# Fitting a minibinder to a nonpolar patch on thioredoxin

A methionine sits beside a proline on a loop of thioredoxin, the target of this 92-residue minibinder. All structures here, and all verdicts on whether binding rises, falls or holds, are computed rather than measured.

Target sequence: MLRTNLTHILSEQEHAKLLQENENVMVCCGRMGPMCIPVYEVMEELENEYPHVKFADMEFDIPDARVIRDLPECRNFAGLPFVVYYKNGKVVKATSSIQSRDQITSILDQYFGQEVKETATK

Starting binder: SNRDEVRKLIRSMEKYVSPEEREKFRKYKETVFAAVESGLPINTIRRIMDALWDAMKNPSKIPRALRVFRELGVDDKEILRKLDEFIRAVLQ

Computed backbone of the complex, before any changes:
């Protein structure tokens, strides 16, 4: 289990459930290494800024992480972490290796932006 | 710069180094900075950092780290000398 404060996906079933229950999901699949830890830290910071996004991690080396390792979108990735962004259970973006806060927020805003729904007034 | 980026990453990793790992981590840093000083590309340095970190945390990953150095074509004498010192520290 990764040493983060993020929600941990520990199985294929938990991965599926998380995608079913949340419209906007960012999953970081990695290890406790130098290219992954900064991404986990950014995700922890962003949880309060993006309450409409579910942030989670998944340990790369567990067998059930094949749900991410084997994604067509990740086929040519050369380094960890594998980061996958899902909207309504479908992959909308995937990246490999370390990403900056600005790179991550750009993706979140593009695919998951905050929408304020107007309240009808009579 | 590559040096500044690596220093920043190293600082973020320090809290995950146990007291028992202090000497291994010192040799880890020496090897990584030897790669920086030799002028290797940042993506090569990043792969080295991951492979050596995995080996520091799990000595059974040393063969994989050696394969990574071979695949990257790392042949600089100072880097390889520091790598040897690191491996010896991990295996003691």
């Amino acid at each position: 289990m990764l040493r983060t404060n993020l929600t941990h996906i520990l199985s294929e079933q938990e991965h599926a459930k998380l995608l079913q229950e949340n419209e906007n999901v960012m999953v970081c699949c990695g290890r406790m290494g130098p290219m992954c830890i900064p991404v986990y830290e950014v995700m922890e910071e962003l949880e309060n800024e993006y309450p409409h996004v579910k942030f989670a991690d998944m340990e790369f080396d567990i067998p059930d992480a094949r749900v991410i390792r084997d994604l067509p979108e990740c086929r040519n990735f050369a380094g960890l972490p594998f980061v996958v962004y899902y909207k309504n259970g479908k992959v909308v973006k995937a990246t490999s290796s370390i990403q900056s806060r600005d790179q991550i927020t750009s993706i979140l805003d593009q695919y998951f932006g905050q929408e304020v729904k107007e309240t009808a007034t009579k | 710069s590559n040096r500044d980026e690596v220093r920043k990453l190293i600082r973020s990793m320090e809290k995950y180094v146990s007291p028992e790992e202090r000497e291994k981590f010192r040799k880890y840093k020496e090897t990584v900075f030897a790669a920086v000083e030799s002028g290797l590309p940042i993506n090569t340095i990043r792969r080295i950092m991951d492979a050596l970190w995995d080996a520091m945390k799990n000595p059974s990953k040393i063969p994989r780290a050696l394969r990574v150095f071979r695949e990257l074509g790392v042949d600089d004498k100072e880097i390889l000398r520091k790598l040897d010192e690191f491996i010896r520290a991990v295996l003691q």

The binder's first and third helices face target Pro34 and Met35, with target Ile37, Pro38, Glu41 and Ile98 nearby. Each variant makes substitutions in the current lead, initially the starting binder, and is compared with it.

## Helix 1 and the target's prolines

Q: If the current lead acquires Lys8→Trp, which way would binding move?

A: Probably nowhere; predicted binding stays flat and the lead is unchanged. Lys8 has no steady partner, whereas tryptophan rests on target Pro38 and Ile98. Added contact does not guarantee a gain.

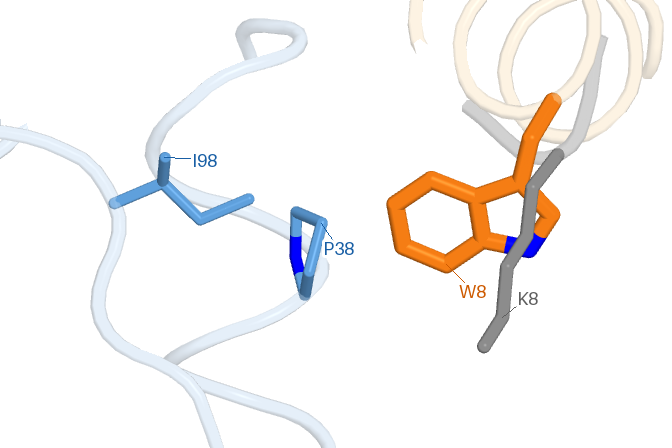
Lys8→Trp beside target Pro38 and Ile98, with the old side chain gray, the new one orange and target residues blue. Each close-up shows one of several predicted models, with close polar atoms joined by dashes; some don't hold up in repeat predictions, and the text doesn't count them.

Q: Is the Leu9→Ile variant expected to keep, gain or lose binding?

A: It is predicted to gain a great deal, and becomes the current lead. Leucine only grazes target Pro34, Met35, Pro38 and Ile98, while isoleucine packs against them all. Branching nearer the backbone may fit this nonpolar surface better. Hydrogen bonds also appear from binder Ser12 to target Glu41, and from binder Tyr16 to the backbone of target Arg3.

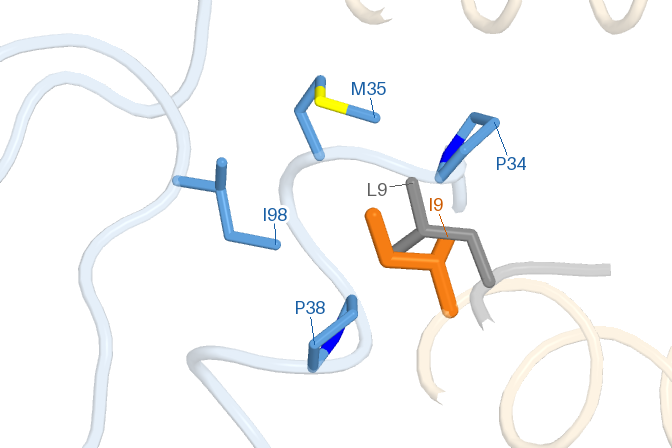
Leu9→Ile among target Pro34, Met35, Pro38 and Ile98.

Q: True or false: Ile9→Leu with Asp50→Tyr strengthens binding.

A: False; predicted binding is far weaker. In the lead, Ile9 covers the nonpolar patch and Asp50, on helix 3, meets target Met35. The variant cannot be placed reliably on the target, so its contacts are unknown, though undoing the previous gain probably contributes.

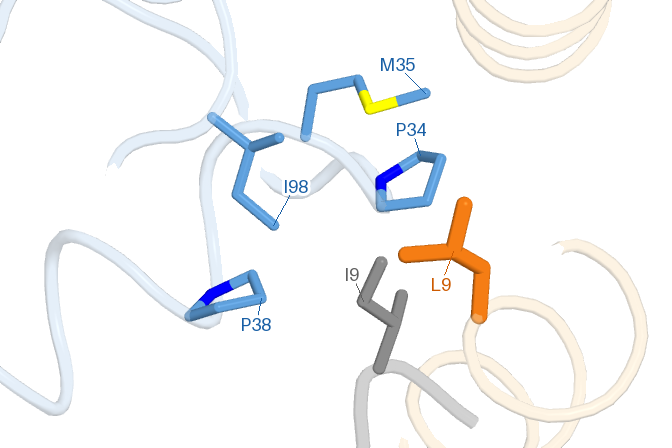
Ile9→Leu with target Pro34, Met35, Pro38 and Ile98.

Q: How do Glu5→Val and Ile9→Gly change binding?

A: They erode it severely in the model, leaving no trustworthy bound arrangement. Glu5 only brushes target Ile98, whereas Ile9 is well packed. Removing the latter's side chain is the likelier cause, but neither substitution is isolated.

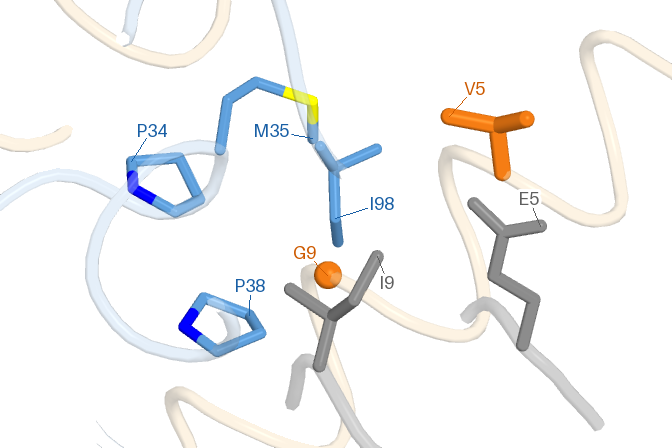
Ile9→Gly and Glu5→Val with target Pro34, Met35, Pro38 and Ile98.

## Helix 3 and the polar edge

Q: Any binding penalty from Arg46→Tyr with Asp50→Glu?

A: None; the prediction is a bonus, and both join the current lead. Tyrosine keeps arginine's contacts with target Met35 and Ile98, and an uncharged ring may suit them better. The longer glutamate reaches target Pro34 as well as Met35, and binder Ser12 now meets target Pro38. The credit belongs to the pair.

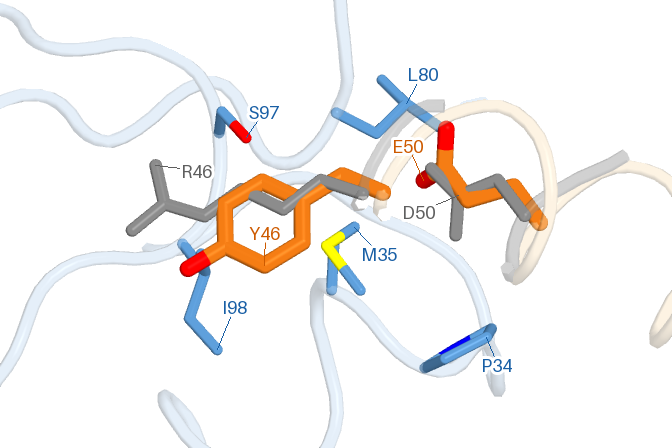
Arg46→Tyr and Asp50→Glu near target Pro34, Met35 and Ile98.

Q: A colleague thinks Ser12→Ala with Glu50→His binds more poorly than the current lead. Is that so?

A: Yes, by a wide predicted margin. Alanine lacks the hydroxyl that bonds to target Glu41, and only skims target Pro38. Histidine leaves target Met35 and hardly reaches Pro34. Either loss could matter.

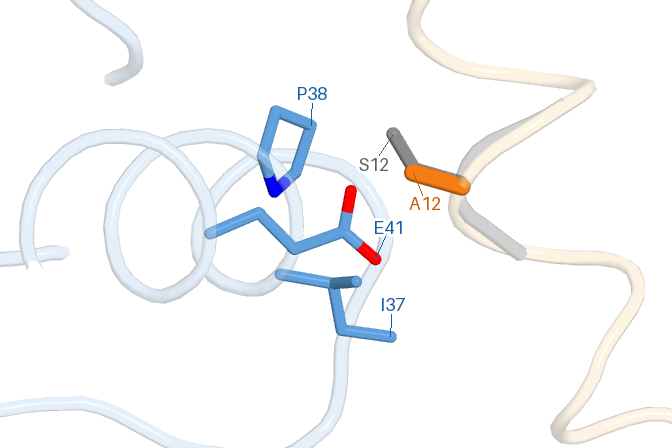
Ser12→Ala beside target Ile37, Pro38 and Glu41.

## Around target Pro38 and Ile98

Q: Suppose the current lead acquires Lys8→Trp and Met13→Leu. Where does binding go?

A: Upward, the model says, and this becomes the current lead. Tryptophan replaces an unengaged lysine and lies against target Pro38, Ile98 and Ser100. Also on helix 1, leucine keeps methionine's contact with target Pro34 and adds Ile37. Tryptophan alone is neutral in the starting binder, so the gain may reflect leucine, the changed surroundings or both.

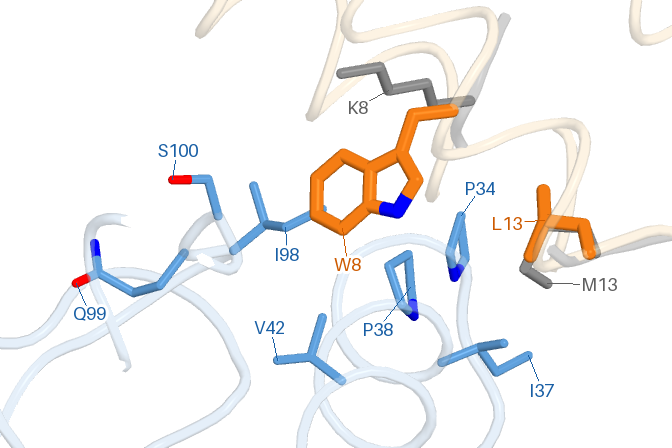
Lys8→Trp and Met13→Leu with target Pro34, Ile37, Pro38, Ile98 and Ser100.

Q: Should we expect Trp8→Tyr with Tyr46→Leu to keep, gain or lose binding?

A: It is expected to lose binding. The smaller ring at position 8 leaves target Ile98 and Ser100 and merely brushes Pro38, Glu41 and Val42. Leu46 holds target Met35 but not Ile98. Packing on target Pro34 and Met35 thins elsewhere too, suggesting a generally looser fit.

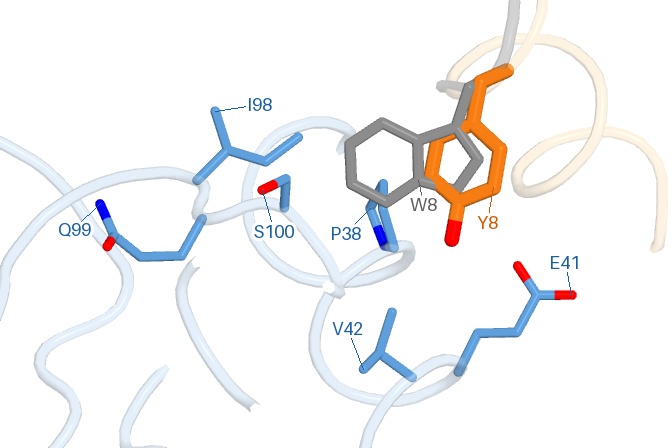
Trp8→Tyr near target Pro38, Glu41, Val42, Ile98 and Ser100.

Q: True or false: Ile9→Tyr strengthens binding.

A: False; modelled binding falls sharply. Tyrosine retains target Pro38 and Ile98 but loses Pro34 and Met35, while binder Trp8 trades target Ile98 and Ser100 for Val42. The ring may be too bulky here, displacing its neighbor.

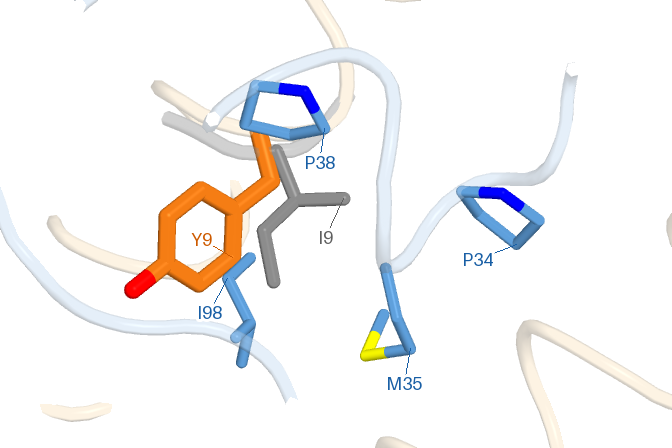
Ile9→Tyr among target Pro34, Met35, Pro38 and Ile98.

Q: Briefly, what do Trp8→Val and Lys15→Asn do to binding?

A: They are predicted to erode it. The small valine keeps none of tryptophan's packing. In the loop after helix 1, neutral asparagine cannot replace lysine's salt bridge to target Glu41. Both losses plausibly contribute.

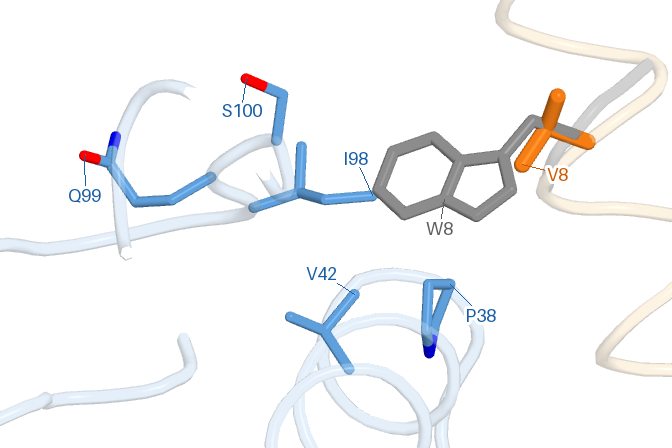
Trp8→Val near target Pro38, Ile98 and Ser100.

## Around target Pro34 and Met35

Q: Is there a binding penalty for Tyr46→Phe with Ala65→Val?

A: None is predicted, and no bonus either, so the current lead stays. Phenylalanine covers target Met35 and Ile98 as tyrosine does, suggesting that the hydroxyl is dispensable. Position 65, on helix 4, has no lasting target contact either way.

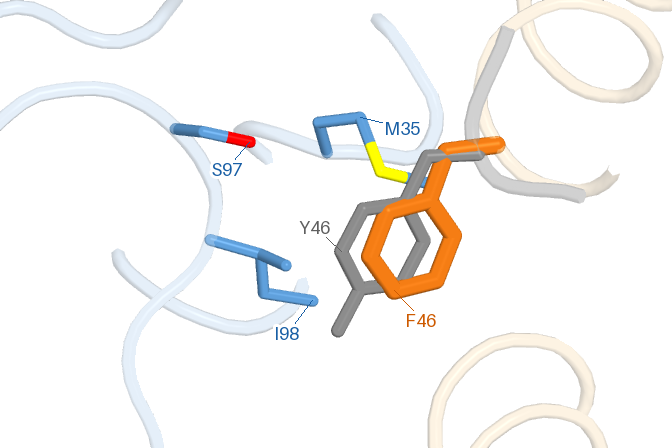
Tyr46→Phe beside target Met35, Ser97 and Ile98.

Q: My colleague expects Ile9→Met with Glu50→Tyr to weaken binding. Do you agree?

A: Yes, computed binding drops. Methionine keeps target Pro38 and Ile98 but gives up Pro34 and Met35. Tyr50 stays on target Pro34 and hydrogen-bonds to target Arg31, yet both it and binder Met49 lose target Met35. This pair alone cannot show which substitution is responsible.

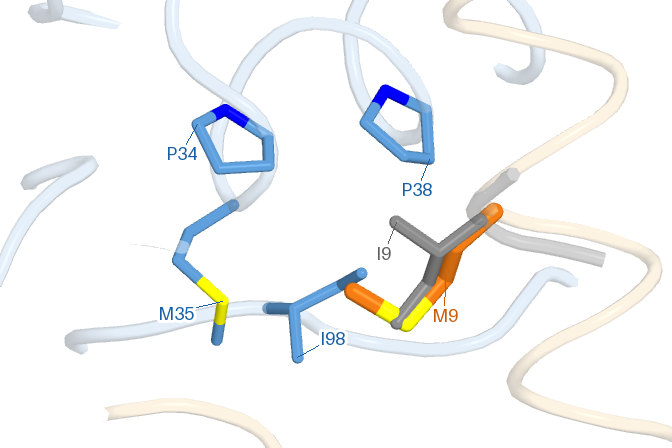
Ile9→Met with target Pro34, Met35, Pro38 and Ile98.

Q: If the current lead takes only Ile9→Met, which way would binding move?

A: Probably nowhere; the prediction is level, and isoleucine stays. Methionine again loses target Pro34 and Met35, and binder Met49 and Glu50 lose Met35 too, so the contacts do not explain this tolerance. The result points to Tyr50, alone or combined with methionine, as the previous variant's liability.

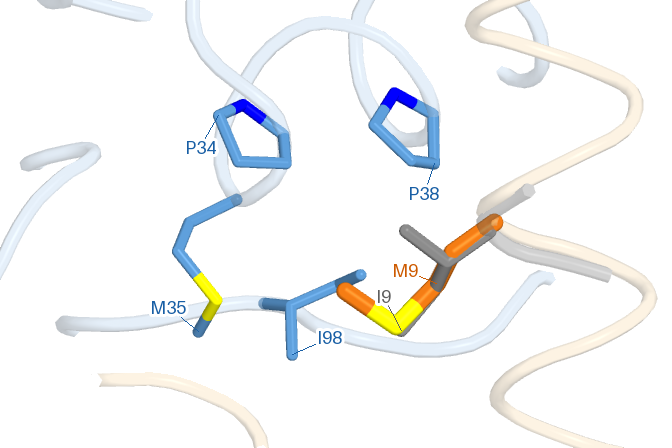
Ile9→Met among target Pro34, Met35, Pro38 and Ile98.

Q: Would Leu13→Asp with Glu50→Leu keep, gain or lose binding?

A: A loss is predicted. Aspartate still meets target Pro34 and Ile37, but holding a charge against nonpolar groups is probably costly. Leu50 keeps target Pro34 without Met35, and binder Ile9 slips off Pro34, so the cause may be shared.

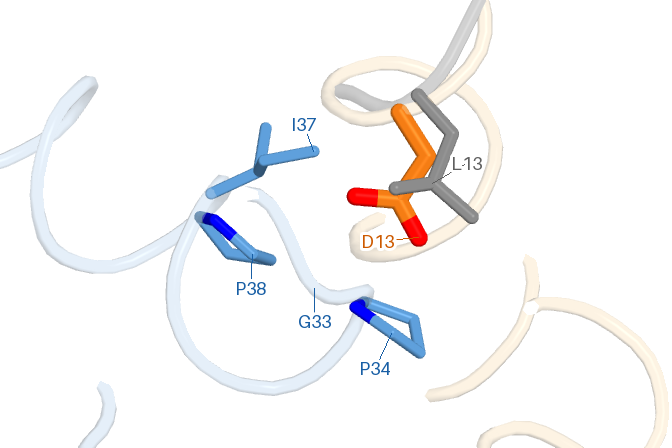
Leu13→Asp near target Gly33, Pro34, Ile37 and Pro38.

Q: True or false: Glu50→Asp with Ser60→Arg strengthens binding.

A: False; predicted binding is essentially unchanged, and neither is kept. The shorter aspartate only grazes target Gly33, Pro34 and Met35, suggesting that glutamate's closer packing is not essential. Neither residue at position 60, on helix 4, engages the target steadily.

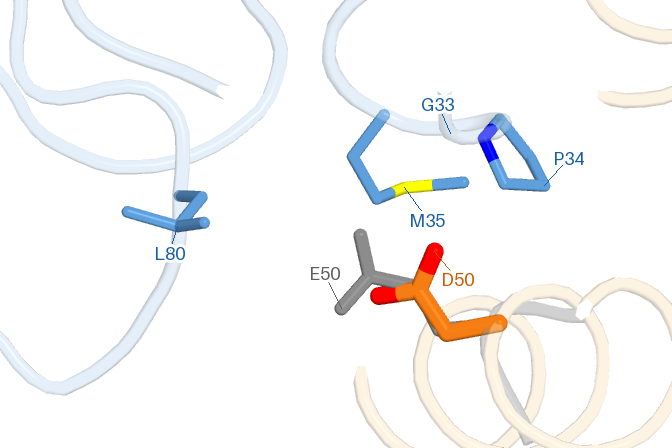
Glu50→Asp beside target Gly33, Pro34 and Met35.

Q: In short, how do Leu13→Ser and Tyr46→Ala affect binding?

A: They lower it in the model. Serine loses target Pro34 and scarcely reaches Ile37, while alanine keeps target Met35 but loses Ile98. Both smaller side chains probably cover less nonpolar surface.

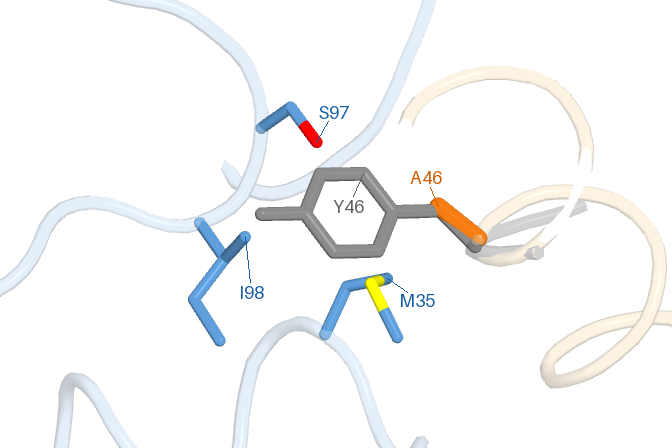
Tyr46→Ala near target Met35, Ser97 and Ile98.

Q: Any cost to binding from Met49→Leu with Glu50→Asp?

A: Neither cost nor benefit is predicted, so the current lead stands. On helix 3, leucine keeps methionine's contact with target Met35 and adds Pro34, while aspartate draws back from both. The substitutions may offset each other, or each may matter little.

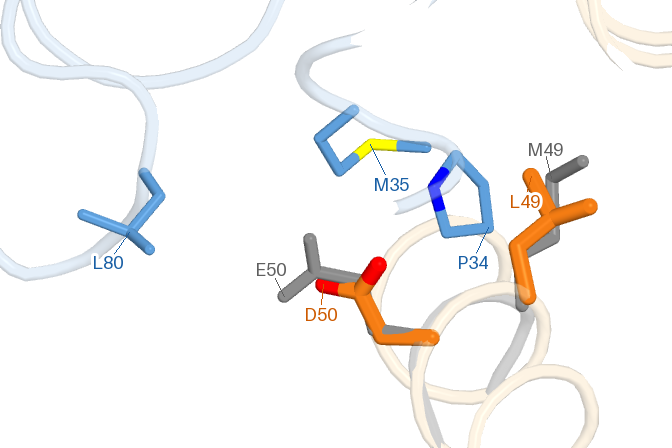
Met49→Leu and Glu50→Asp with target Pro34, Met35 and Leu80.

Q: Does Trp8→Asn with Ile9→Leu bind more poorly than the current lead, as a colleague suspects?

A: Yes, far more poorly by prediction. Asparagine gives up tryptophan's packing and finds no stable partner, while leucine retains only target Pro38 and Ile98. This fits leucine's earlier showing, though losing the large ring may also count.

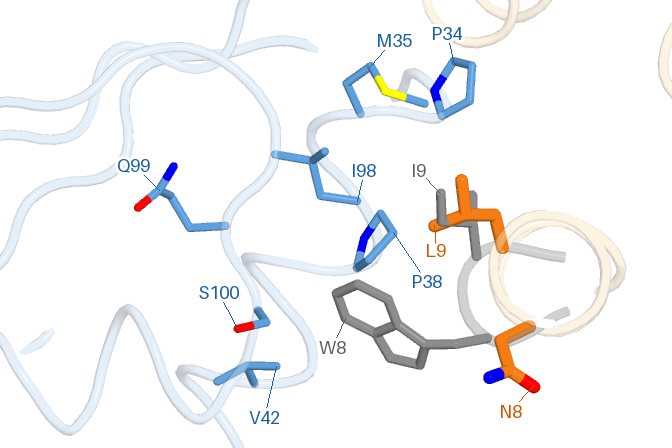
Ile9→Leu and Trp8→Asn with target Pro34, Met35, Pro38, Ile98 and Ser100.

## The whole interface

The best design carries Lys8→Trp, Leu9→Ile, Met13→Leu, Arg46→Tyr and Asp50→Glu. It is predicted to bind far better than the start, with a confidently modelled interface.

Final binder: SNRDEVRWIIRSLEKYVSPEEREKFRKYKETVFAAVESGLPINTIYRIMEALWDAMKNPSKIPRALRVFRELGVDDKEILRKLDEFIRAVLQ

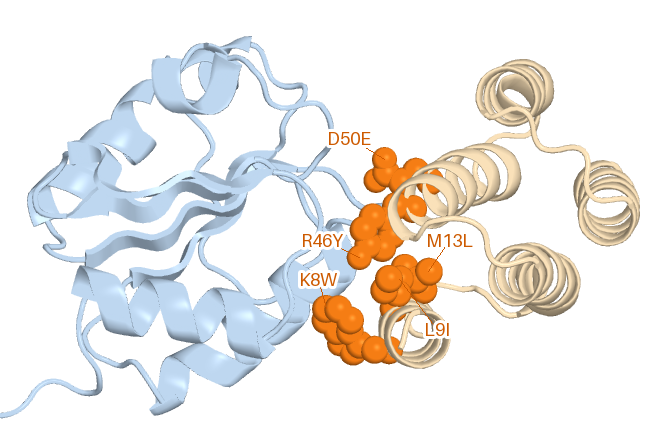
The final complex, with the target pale blue, the binder pale orange and side chains that differ from the start as orange spheres.

The predictions favor well-fitted nonpolar cover over target Pro34, Met35, Ile37, Pro38 and Ile98. The clearest preference is at binder position 9: isoleucine, with flexible methionine tolerated. Evidence from paired substitutions supports tryptophan at 8, leucine at 13 and an aromatic ring at 46, with methionine or leucine at 49 and either acidic residue at 50.

Around this core, the favored design keeps binder Ser12 and Lys15 paired with target Glu41. Binder Tyr16 and Trp53, which are never varied, hydrogen-bond to the target's backbone.

The predictions argue against leucine, tyrosine and probably glycine at 9. Less certainly, because these substitutions come in pairs, they disfavor shrinking Trp8, small polar or charged residues at 13, leucine or alanine at 46, tyrosine, histidine or leucine at 50, and removing either partner of target Glu41.